# Mutations in a minibinder against chorismate mutase

The target was chorismate mutase from Actinomycetota.

Target sequence: MAIRAIRGATCLTANIAEEMNDAVAELIDQMMIRNRVSSAQVISILLTGTPDLTCAFPAAGIRIHGLTDVPLMCAQEMNVVGALERVVRIMAQVETDQERSEVHHVYLRGAEVLRADLFDDSGQSGQSGQSGQSGKDAQGA

Starting binder: DDDYFDEDGNPTDDFFDNNGAPNTFRYWLRRNGYTDIDPDDDDELDRVVGRYLRRYPEDERDEYYRRFRRIYRYFRRNGLLDR

Structure prediction before any mutation:
């Protein structure tokens, strides 16, 4: 077992607590599923939200998922001009047998442009497949 | 086979206390209005579970289909979606 960090990000279509809760619960669930990590293997979680997200603490989505005894902290993302709006990021530290290069980082709901290996040339993707029914603001932002 | 249910079909200790997947699914079902699907309507249940599983890698979805159908039926049988 080694200690590894898993990165994740997701986007919201609006500053709405129920959407944030669903998006964050989805994100942590997929981070754990794709890396084959159980709750017992999760050491700590750092969450960030962009400054336009003020409806709730993103930690609520982690508690909905059920990680009730995992230490976590929420922070505001750096307010950089031109940065992607309405983003929640997760950094999870886990115990795993995976090597660093084998960790699966997870980017959902339009946050795929934040993955360094995918952003370099086509960061203007008009992504689709938002939760519910193609929430329209995410593609407009 | 299924960490969430024992041989008798009862939830294990991992179902609500240490798991995310059933809780995340329940929240999604309620948010999207899938709280009153007839658990015996296999076609409708499969469509809703299939929609949820789009968030999973495609090559793993078949394994999770059976699991999430069991989870949905458990929630319905125990009144956990109708509140």
């Amino acid at each position: 077992m080694a200690i590894r960090a898993i990165r994740g990000a997701t986007c919201l279509t609006a500053n709405i607590a129920e959407e944030m809760n669903d998006a964050v619960a989805e994100l942590i669930d997929q981070m754990m599923i794709r890396n084959r990590v159980s709750s017992a293997q999760v050491i700590s979680i750092l969450l960030t939200g962009t400054p336009d997200l003020t409806c709730a603490f993103p930690a609520a989505g982690i508690r909905i998922h059920g990680l009730t005894d995992v230490p976590l902290m929420c922070a505001q993302e750096m307010n950089v001009v031109g940065a992607l709006e309405r983003v929640v990021r997760i950094m999870a530290q886990v115990e795993t047998d995976q090597e660093r290069s084998e960790v699966h980082h997870v980017y959902l709901r339009g946050a795929e442009v934040l993955r360094a290996d995918l952003f370099d040339d086509s960061g203007q993707s008009g992504q689709s497949g938002q939760s519910g029914q193609s929430g329209k603001d995410a593609q407009g932002a | 086979d299924d960490d969430y249910f024992d041989e008798d079909g009862n939830p294990t200790d991992d179902f609500f206390d240490n798991n995310g997947a059933p809780n995340t699914f329940r929240y999604w079902l309620r948010r999207n209005g899938y709280t009153d699907i007839d658990p015996d309507d296999d076609d409708e249940l499969d469509r809703v579970v299939g929609r949820y599983l789009r968030r999973y890698p495609e090559d793993e979805r078949d394994e999770y289909y059976r699991r999430f159908r069991r989870i949905y039926r458990y929630f319905r049988r125990n009144g956990l979606l109708d509140r």

All structures and binding changes described here were computed, and none was checked by measurement.

## 1. Design A21E

The binder mutation A21E gave far weaker predicted binding than the starting design, which served as the current lead. A21, in helix 2, had only grazed target D29 and H65, and the variant could not be placed reliably. A longer, negative side chain beside that aspartate probably brought repulsion or crowding.

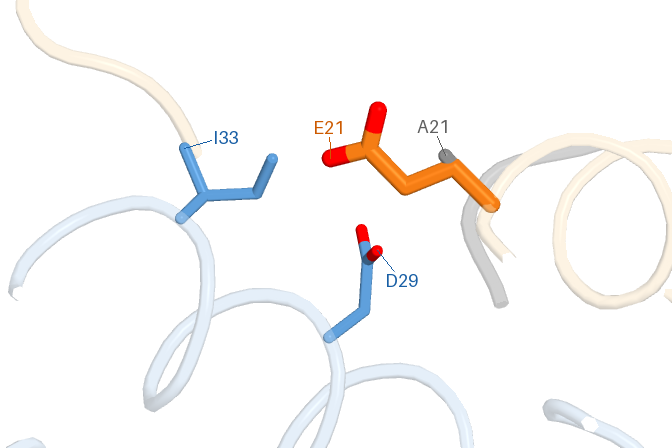
A21E laid onto the lead's pose near target D29 and I33, with the old side chain gray, the new one orange and target residues blue. Throughout, dashed lines are the polar contacts of just the one model drawn; the text goes by what most predictions agree on, which may be fewer bonds.

## 2. Design T24E

In the model, T24E appeared to leave the binder far worse at binding, and it was dropped. T24, in helix 2, had rested against target A25 and D29; with glutamate, no dependable binding mode emerged. Both its length and its charge may have been hard to accommodate there.

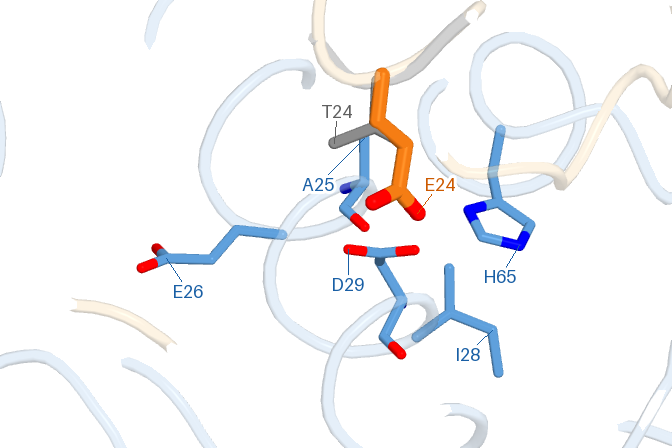
T24E laid onto the lead's pose, with target A25, E26, I28, D29 and H65.

## 3. Design A21K with R55A

With A21K and R55A together, predicted affinity fell far below that of the current lead, and neither was kept. R55, in helix 3, had formed a salt bridge with target E26 and a backbone hydrogen bond to target R34. Alanine could not supply that bridge, while lysine added bulk near target D29 and H65. The resulting complex was uncertain, and the two effects could not be separated.

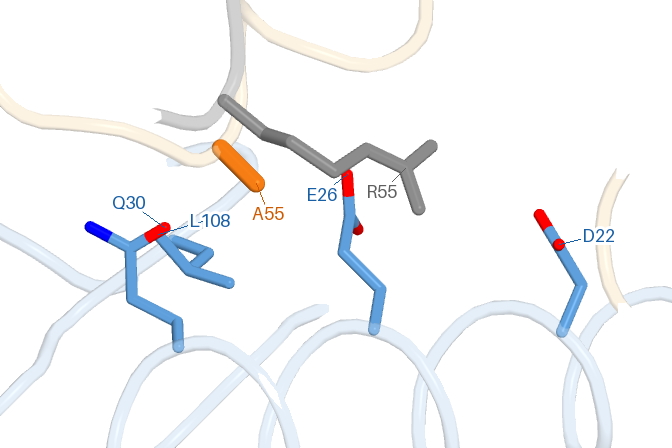
R55A, with target D22, E26, Q30 and L108.

## 4. Design W28K

The W28K binder was predicted to bind far more loosely and was set aside. W28, in helix 2, had made only glancing contact with target D22, too little to explain why the variant found no settled position. The indole ring may have supported the binder's own fold.

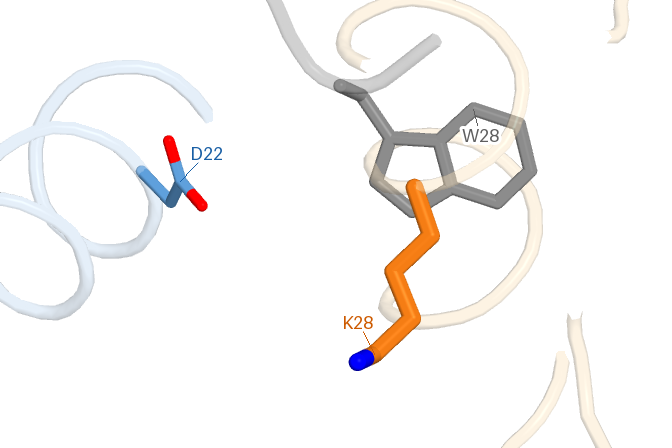
W28K, with target D22.

## 5. Design R31D

For R31D, computed binding was far weaker than that of the current lead, which stood. R31, in helix 2, had lain against target E19 and D22, forming a salt bridge with the latter. Aspartate presumably turned that attraction into repulsion, and no trustworthy complex was obtained.

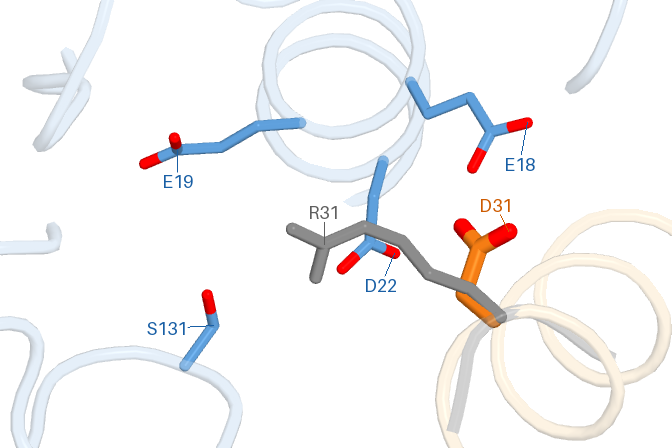
R31D laid onto the lead's pose, with target E18, E19, D22 and S131.

## 6. Design W28F

W28F appeared to make the modelled binder far worse at binding, and it was discarded. Its placement was unreliable, and the faint contact of W28 with target D22 again explained little. Since phenylalanine failed as lysine had, tryptophan's particular size or shape seemed to matter beyond its aromatic character.

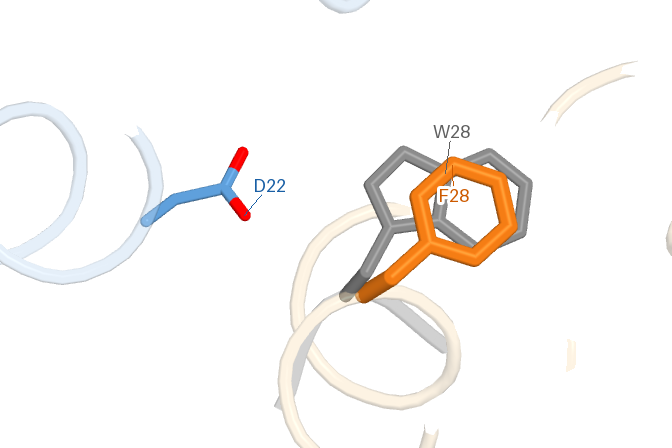
W28F laid onto the lead's pose, with target D22.

## 7. Design R31Y

With R31Y, predicted affinity decreased sharply, leaving the current lead unchanged. Tyrosine offered bulk for packing against target E19 and D22 but no positive charge to pair with them. The variant had no well-defined position, which suggested that bulk could not stand in for the salt bridge.

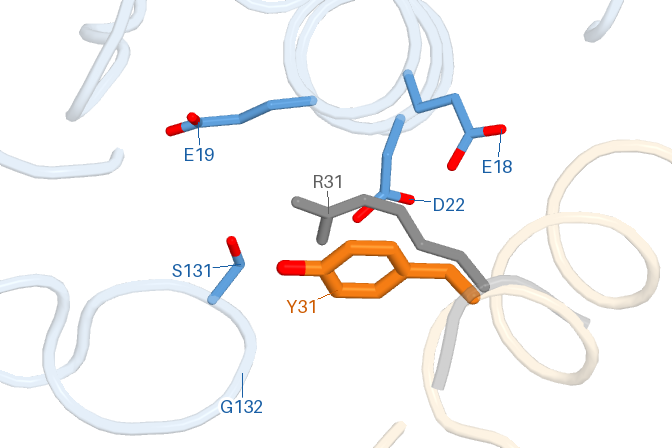
R31Y laid onto the lead's pose, with target E18, E19, D22, S131 and G132.

## 8. Design N23Y

The N23Y binder was computed to hold the target far more loosely and was not retained. N23, in helix 2, had nestled against target H65 and hydrogen-bonded to its backbone. A large ring probably could not reproduce the short amide's geometry, although the variant's own contacts were too uncertain to read.

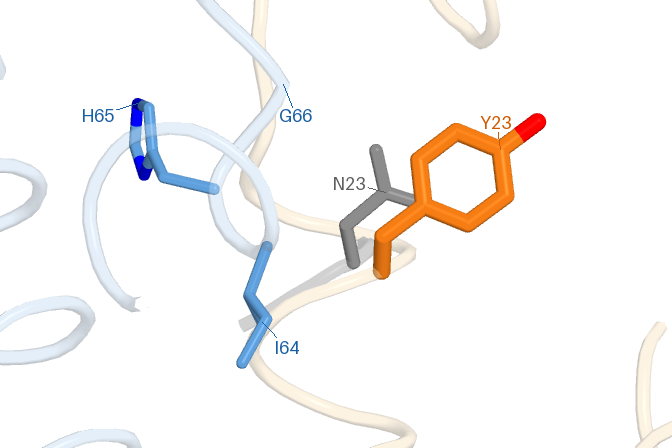
N23Y laid onto the lead's pose, with target I64, H65 and G66.

## 9. Design T24S with P57S

For T24S combined with P57S, predicted binding was far weaker than that of the current lead, and the pair was dropped. T24 had met target A25 and D29, while P57, in a binder loop, had leaned on target R34. No reliable complex remained. Either serine could have cost packing, and replacing proline may also have loosened the loop.

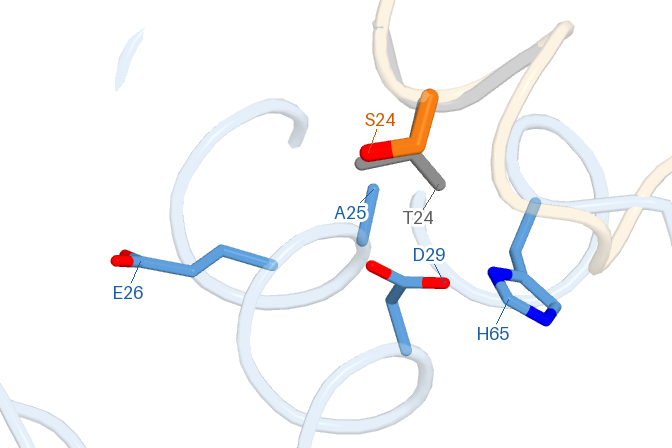
T24S from the double mutant laid onto the lead's pose, with target A25, E26, D29 and H65.

## 10. Design T24S

In the model, T24S alone appeared to leave the binder far worse at binding, and it too was rejected. Serine kept the hydroxyl and lacked only a methyl group, yet the binder could no longer be placed with confidence. That methyl probably helped the fit against target A25 and D29. This mutation was enough to account for the preceding result, leaving the effect of P57S unknown.

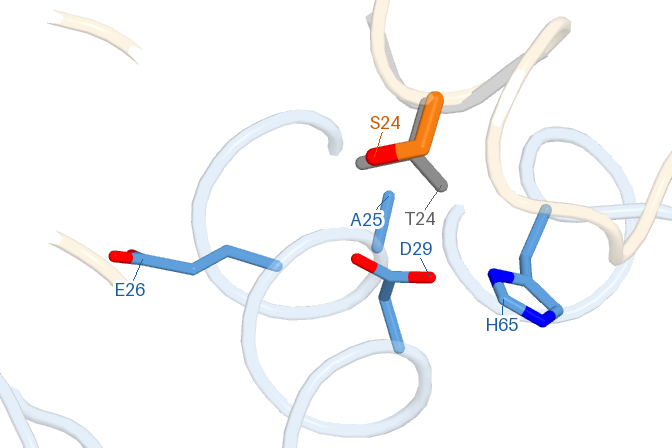
T24S laid onto the lead's pose, with target A25, E26, D29 and H65.

## 11. Design R31K

With R31K, predicted affinity dropped steeply, so the starting design remained the current lead. Lysine preserved the positive charge but yielded no dependable arrangement. Taken with the aspartate and tyrosine results, this suggested that the site at target E19 and D22 needed arginine's reach or its flat guanidinium group, which can donate several hydrogen bonds.

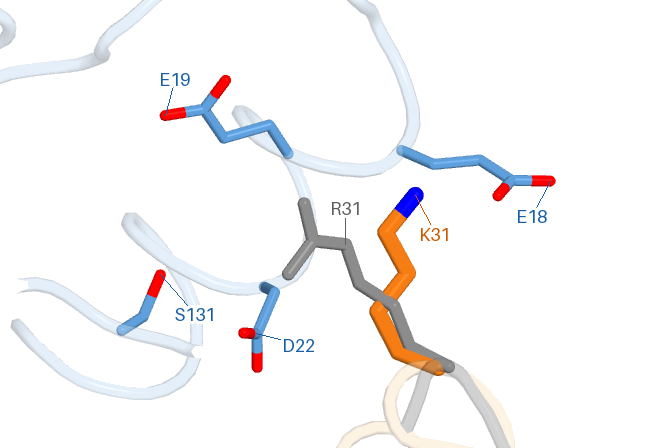
R31K laid onto the lead's pose, with target E18, E19, D22 and S131.

## 12. Design R70D

The R70D binder was predicted to bind more tightly and became the current lead. Position 70, in helix 4, had no lasting contact with the target before or after, so its contacts did not explain the gain. Aspartate may have eased repulsion within a helix that also carried binder R66, R67 and R73.

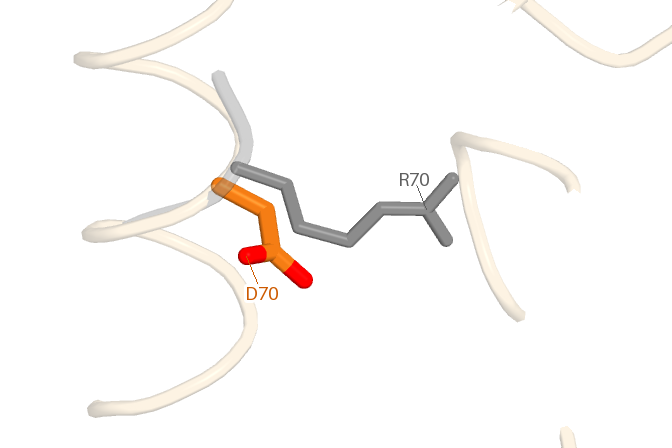
R70D, with no target residue near enough to be drawn.

## 13. Design N19T

For N19T, computed binding was stronger than that of the current lead, and the mutation was carried forward with R70D. In helix 2, N19 had brushed target H65, whereas T19 brushed target S39.

More changed elsewhere. The binder's G20 backbone and T24 gained hydrogen bonds to target H65, and binder Y56 recovered one to target D29 that had been present at the start. The binder's A21 backbone lost its bond to that same aspartate. Threonine therefore seemed to act indirectly, perhaps by adjusting how the helix sat.

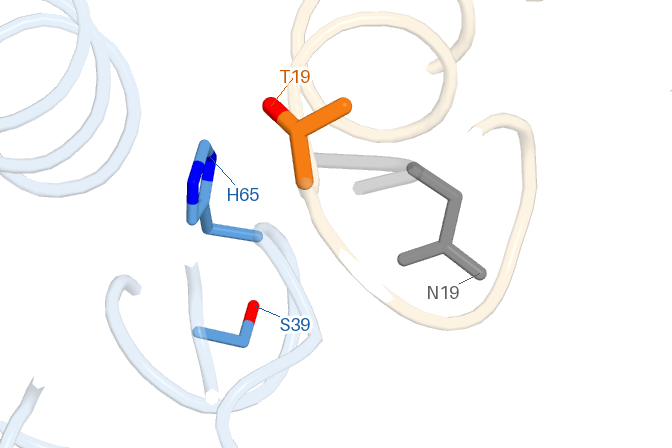
N19T, with target S39 and H65.

## 14. Design E60L

E60L appeared to make the modelled binder better at binding, and it joined the current lead. E60, in helix 4, had made no persistent target contact. Leucine lightly touched target I33, and binder Y64 now packed against that residue too. Exchanging a carboxylate for a hydrocarbon plausibly encouraged a small hydrophobic cluster. The gain came although binder G20 and T24 lost their hydrogen bonds to target H65.

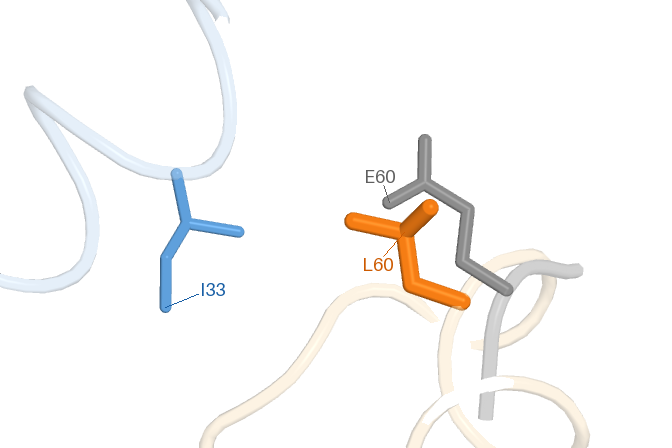
E60L, with target I33.

## 15. Design A21G

With A21G, predicted affinity roughly matched that of the current lead, which kept its alanine. In that lead, the A21 backbone was again hydrogen-bonded to target D29. Glycine only skimmed target D29 and H65, but binder G20 and T24 regained their bonds to the histidine. These changes may have offset one another.

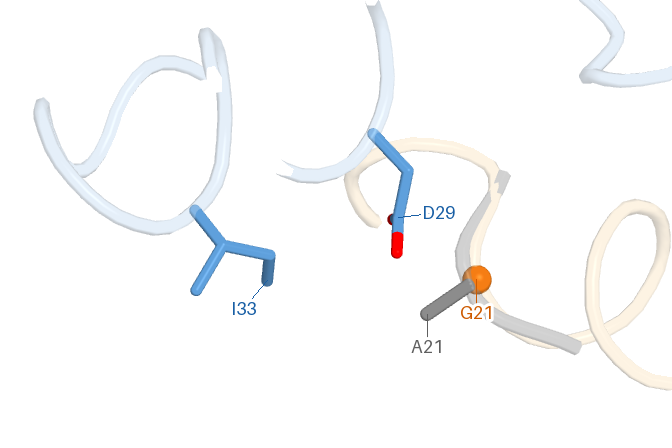
A21G, with target D29 and I33.

## 16. Design P22A with N78R

The binder carrying P22A and N78R was predicted to bind more tightly and became the current lead. Neither position 22 in helix 2 nor position 78 in helix 4 engaged the target consistently, before or after, so contacts offered no explanation. Alanine may have relaxed the local backbone, or arginine may have suited the C-terminal end of its helix. Neither mutation could be credited alone.

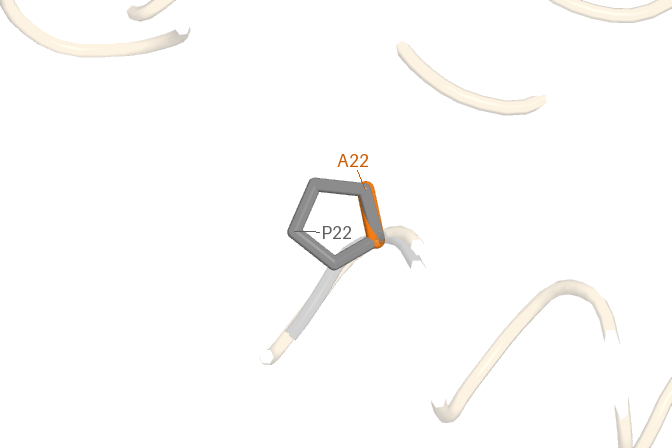
P22A, with no target residue near enough to be drawn.

## 17. Design T24L

For T24L, predicted binding was far weaker than that of the current lead, and threonine was retained. Its packing against target A25 and D29 gave way to an uncertain complex. With glutamate, serine and leucine all disfavored, the site appeared to select threonine's compact, β-branched shape, possibly together with its hydroxyl.

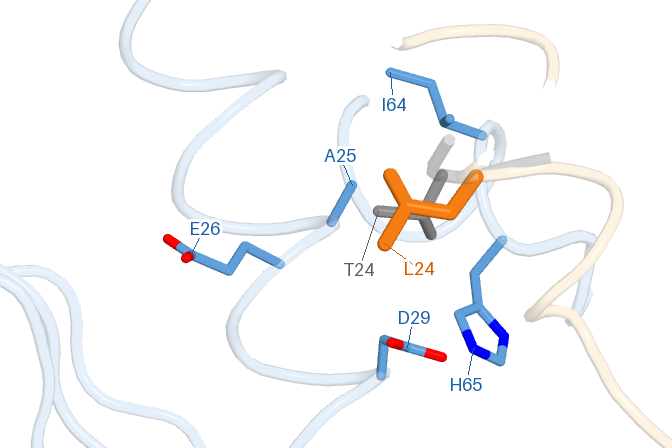
T24L laid onto the lead's pose, with target A25, E26, D29, I64 and H65.

## 18. Design R55Y

The R55Y binder was computed to bind far more loosely and was discarded. In the current lead, R55 had formed salt bridges with target D22 and E26, besides its backbone hydrogen bond to target R34. Neutral tyrosine could replace neither bridge, and the variant could not be positioned reliably. Attraction to the two acids probably outweighed any repulsion between R55 and nearby target R109.

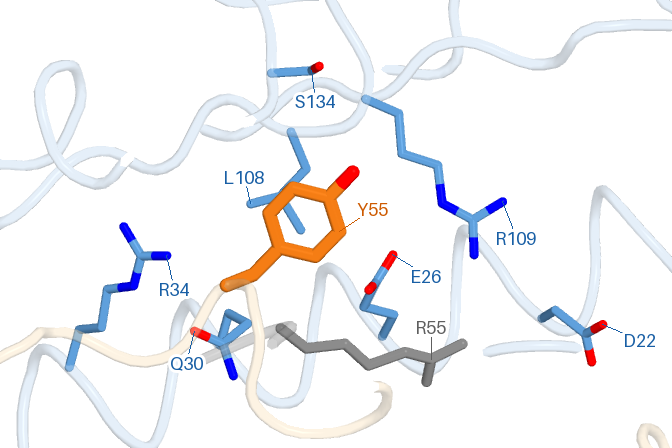
R55Y laid near target D22, E26, Q30, R34, L108, R109 and S134.

## The final design and what the predictions favored

The best design combined N19T, P22A, E60L, R70D and N78R. It was predicted to bind far better than the starting design, and its interface was modelled with confidence.

Final binder: DDDYFDEDGNPTDDFFDNTGAANTFRYWLRRNGYTDIDPDDDDELDRVVGRYLRRYPEDLRDEYYRRFRDIYRYFRRRGLLDR

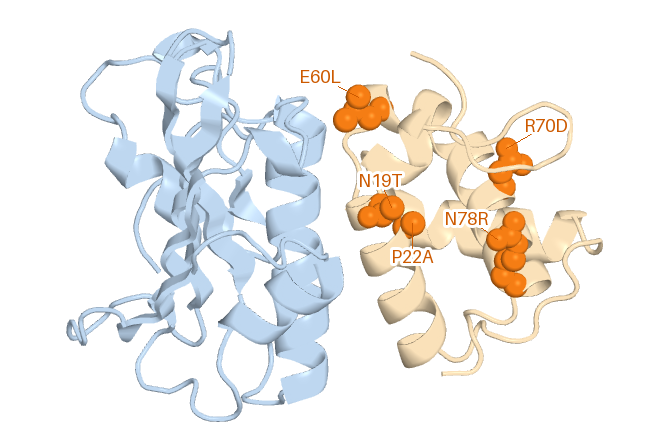
The whole final complex, with the target pale blue, the binder pale orange and the side chains that differ from the start as orange spheres.

The predictions favored arginines facing the target's acidic helix: binder R31 against target E19 and D22, and binder R55 bridging target D22 and E26. They also favored small, closely fitted side chains in helix 2, with N23 bonding to the backbone of target H65, T24 against target A25 and D29, and alanine or glycine at position 21. Tryptophan was preferred at binder position 28 despite its slight contact.

Other contacts were never tested individually. Binder Y27 hydrogen-bonded to target N21 and lay against target D22 and I64, while binder Y56 bonded to target D29 and covered target Q30 and I33. Binder P57 rested on target R34, and binder E63 formed a salt bridge with target R36.

The predicted gains came from the rim of the interface or beyond it, including nonpolar cover for target I33 from binder L60 and Y64. The predictions thus favored preserving the central contacts and avoiding acidic side chains beside target D22 or D29, larger residues at binder positions 23 and 24, and even the seemingly conservative T24S, W28F and R31K.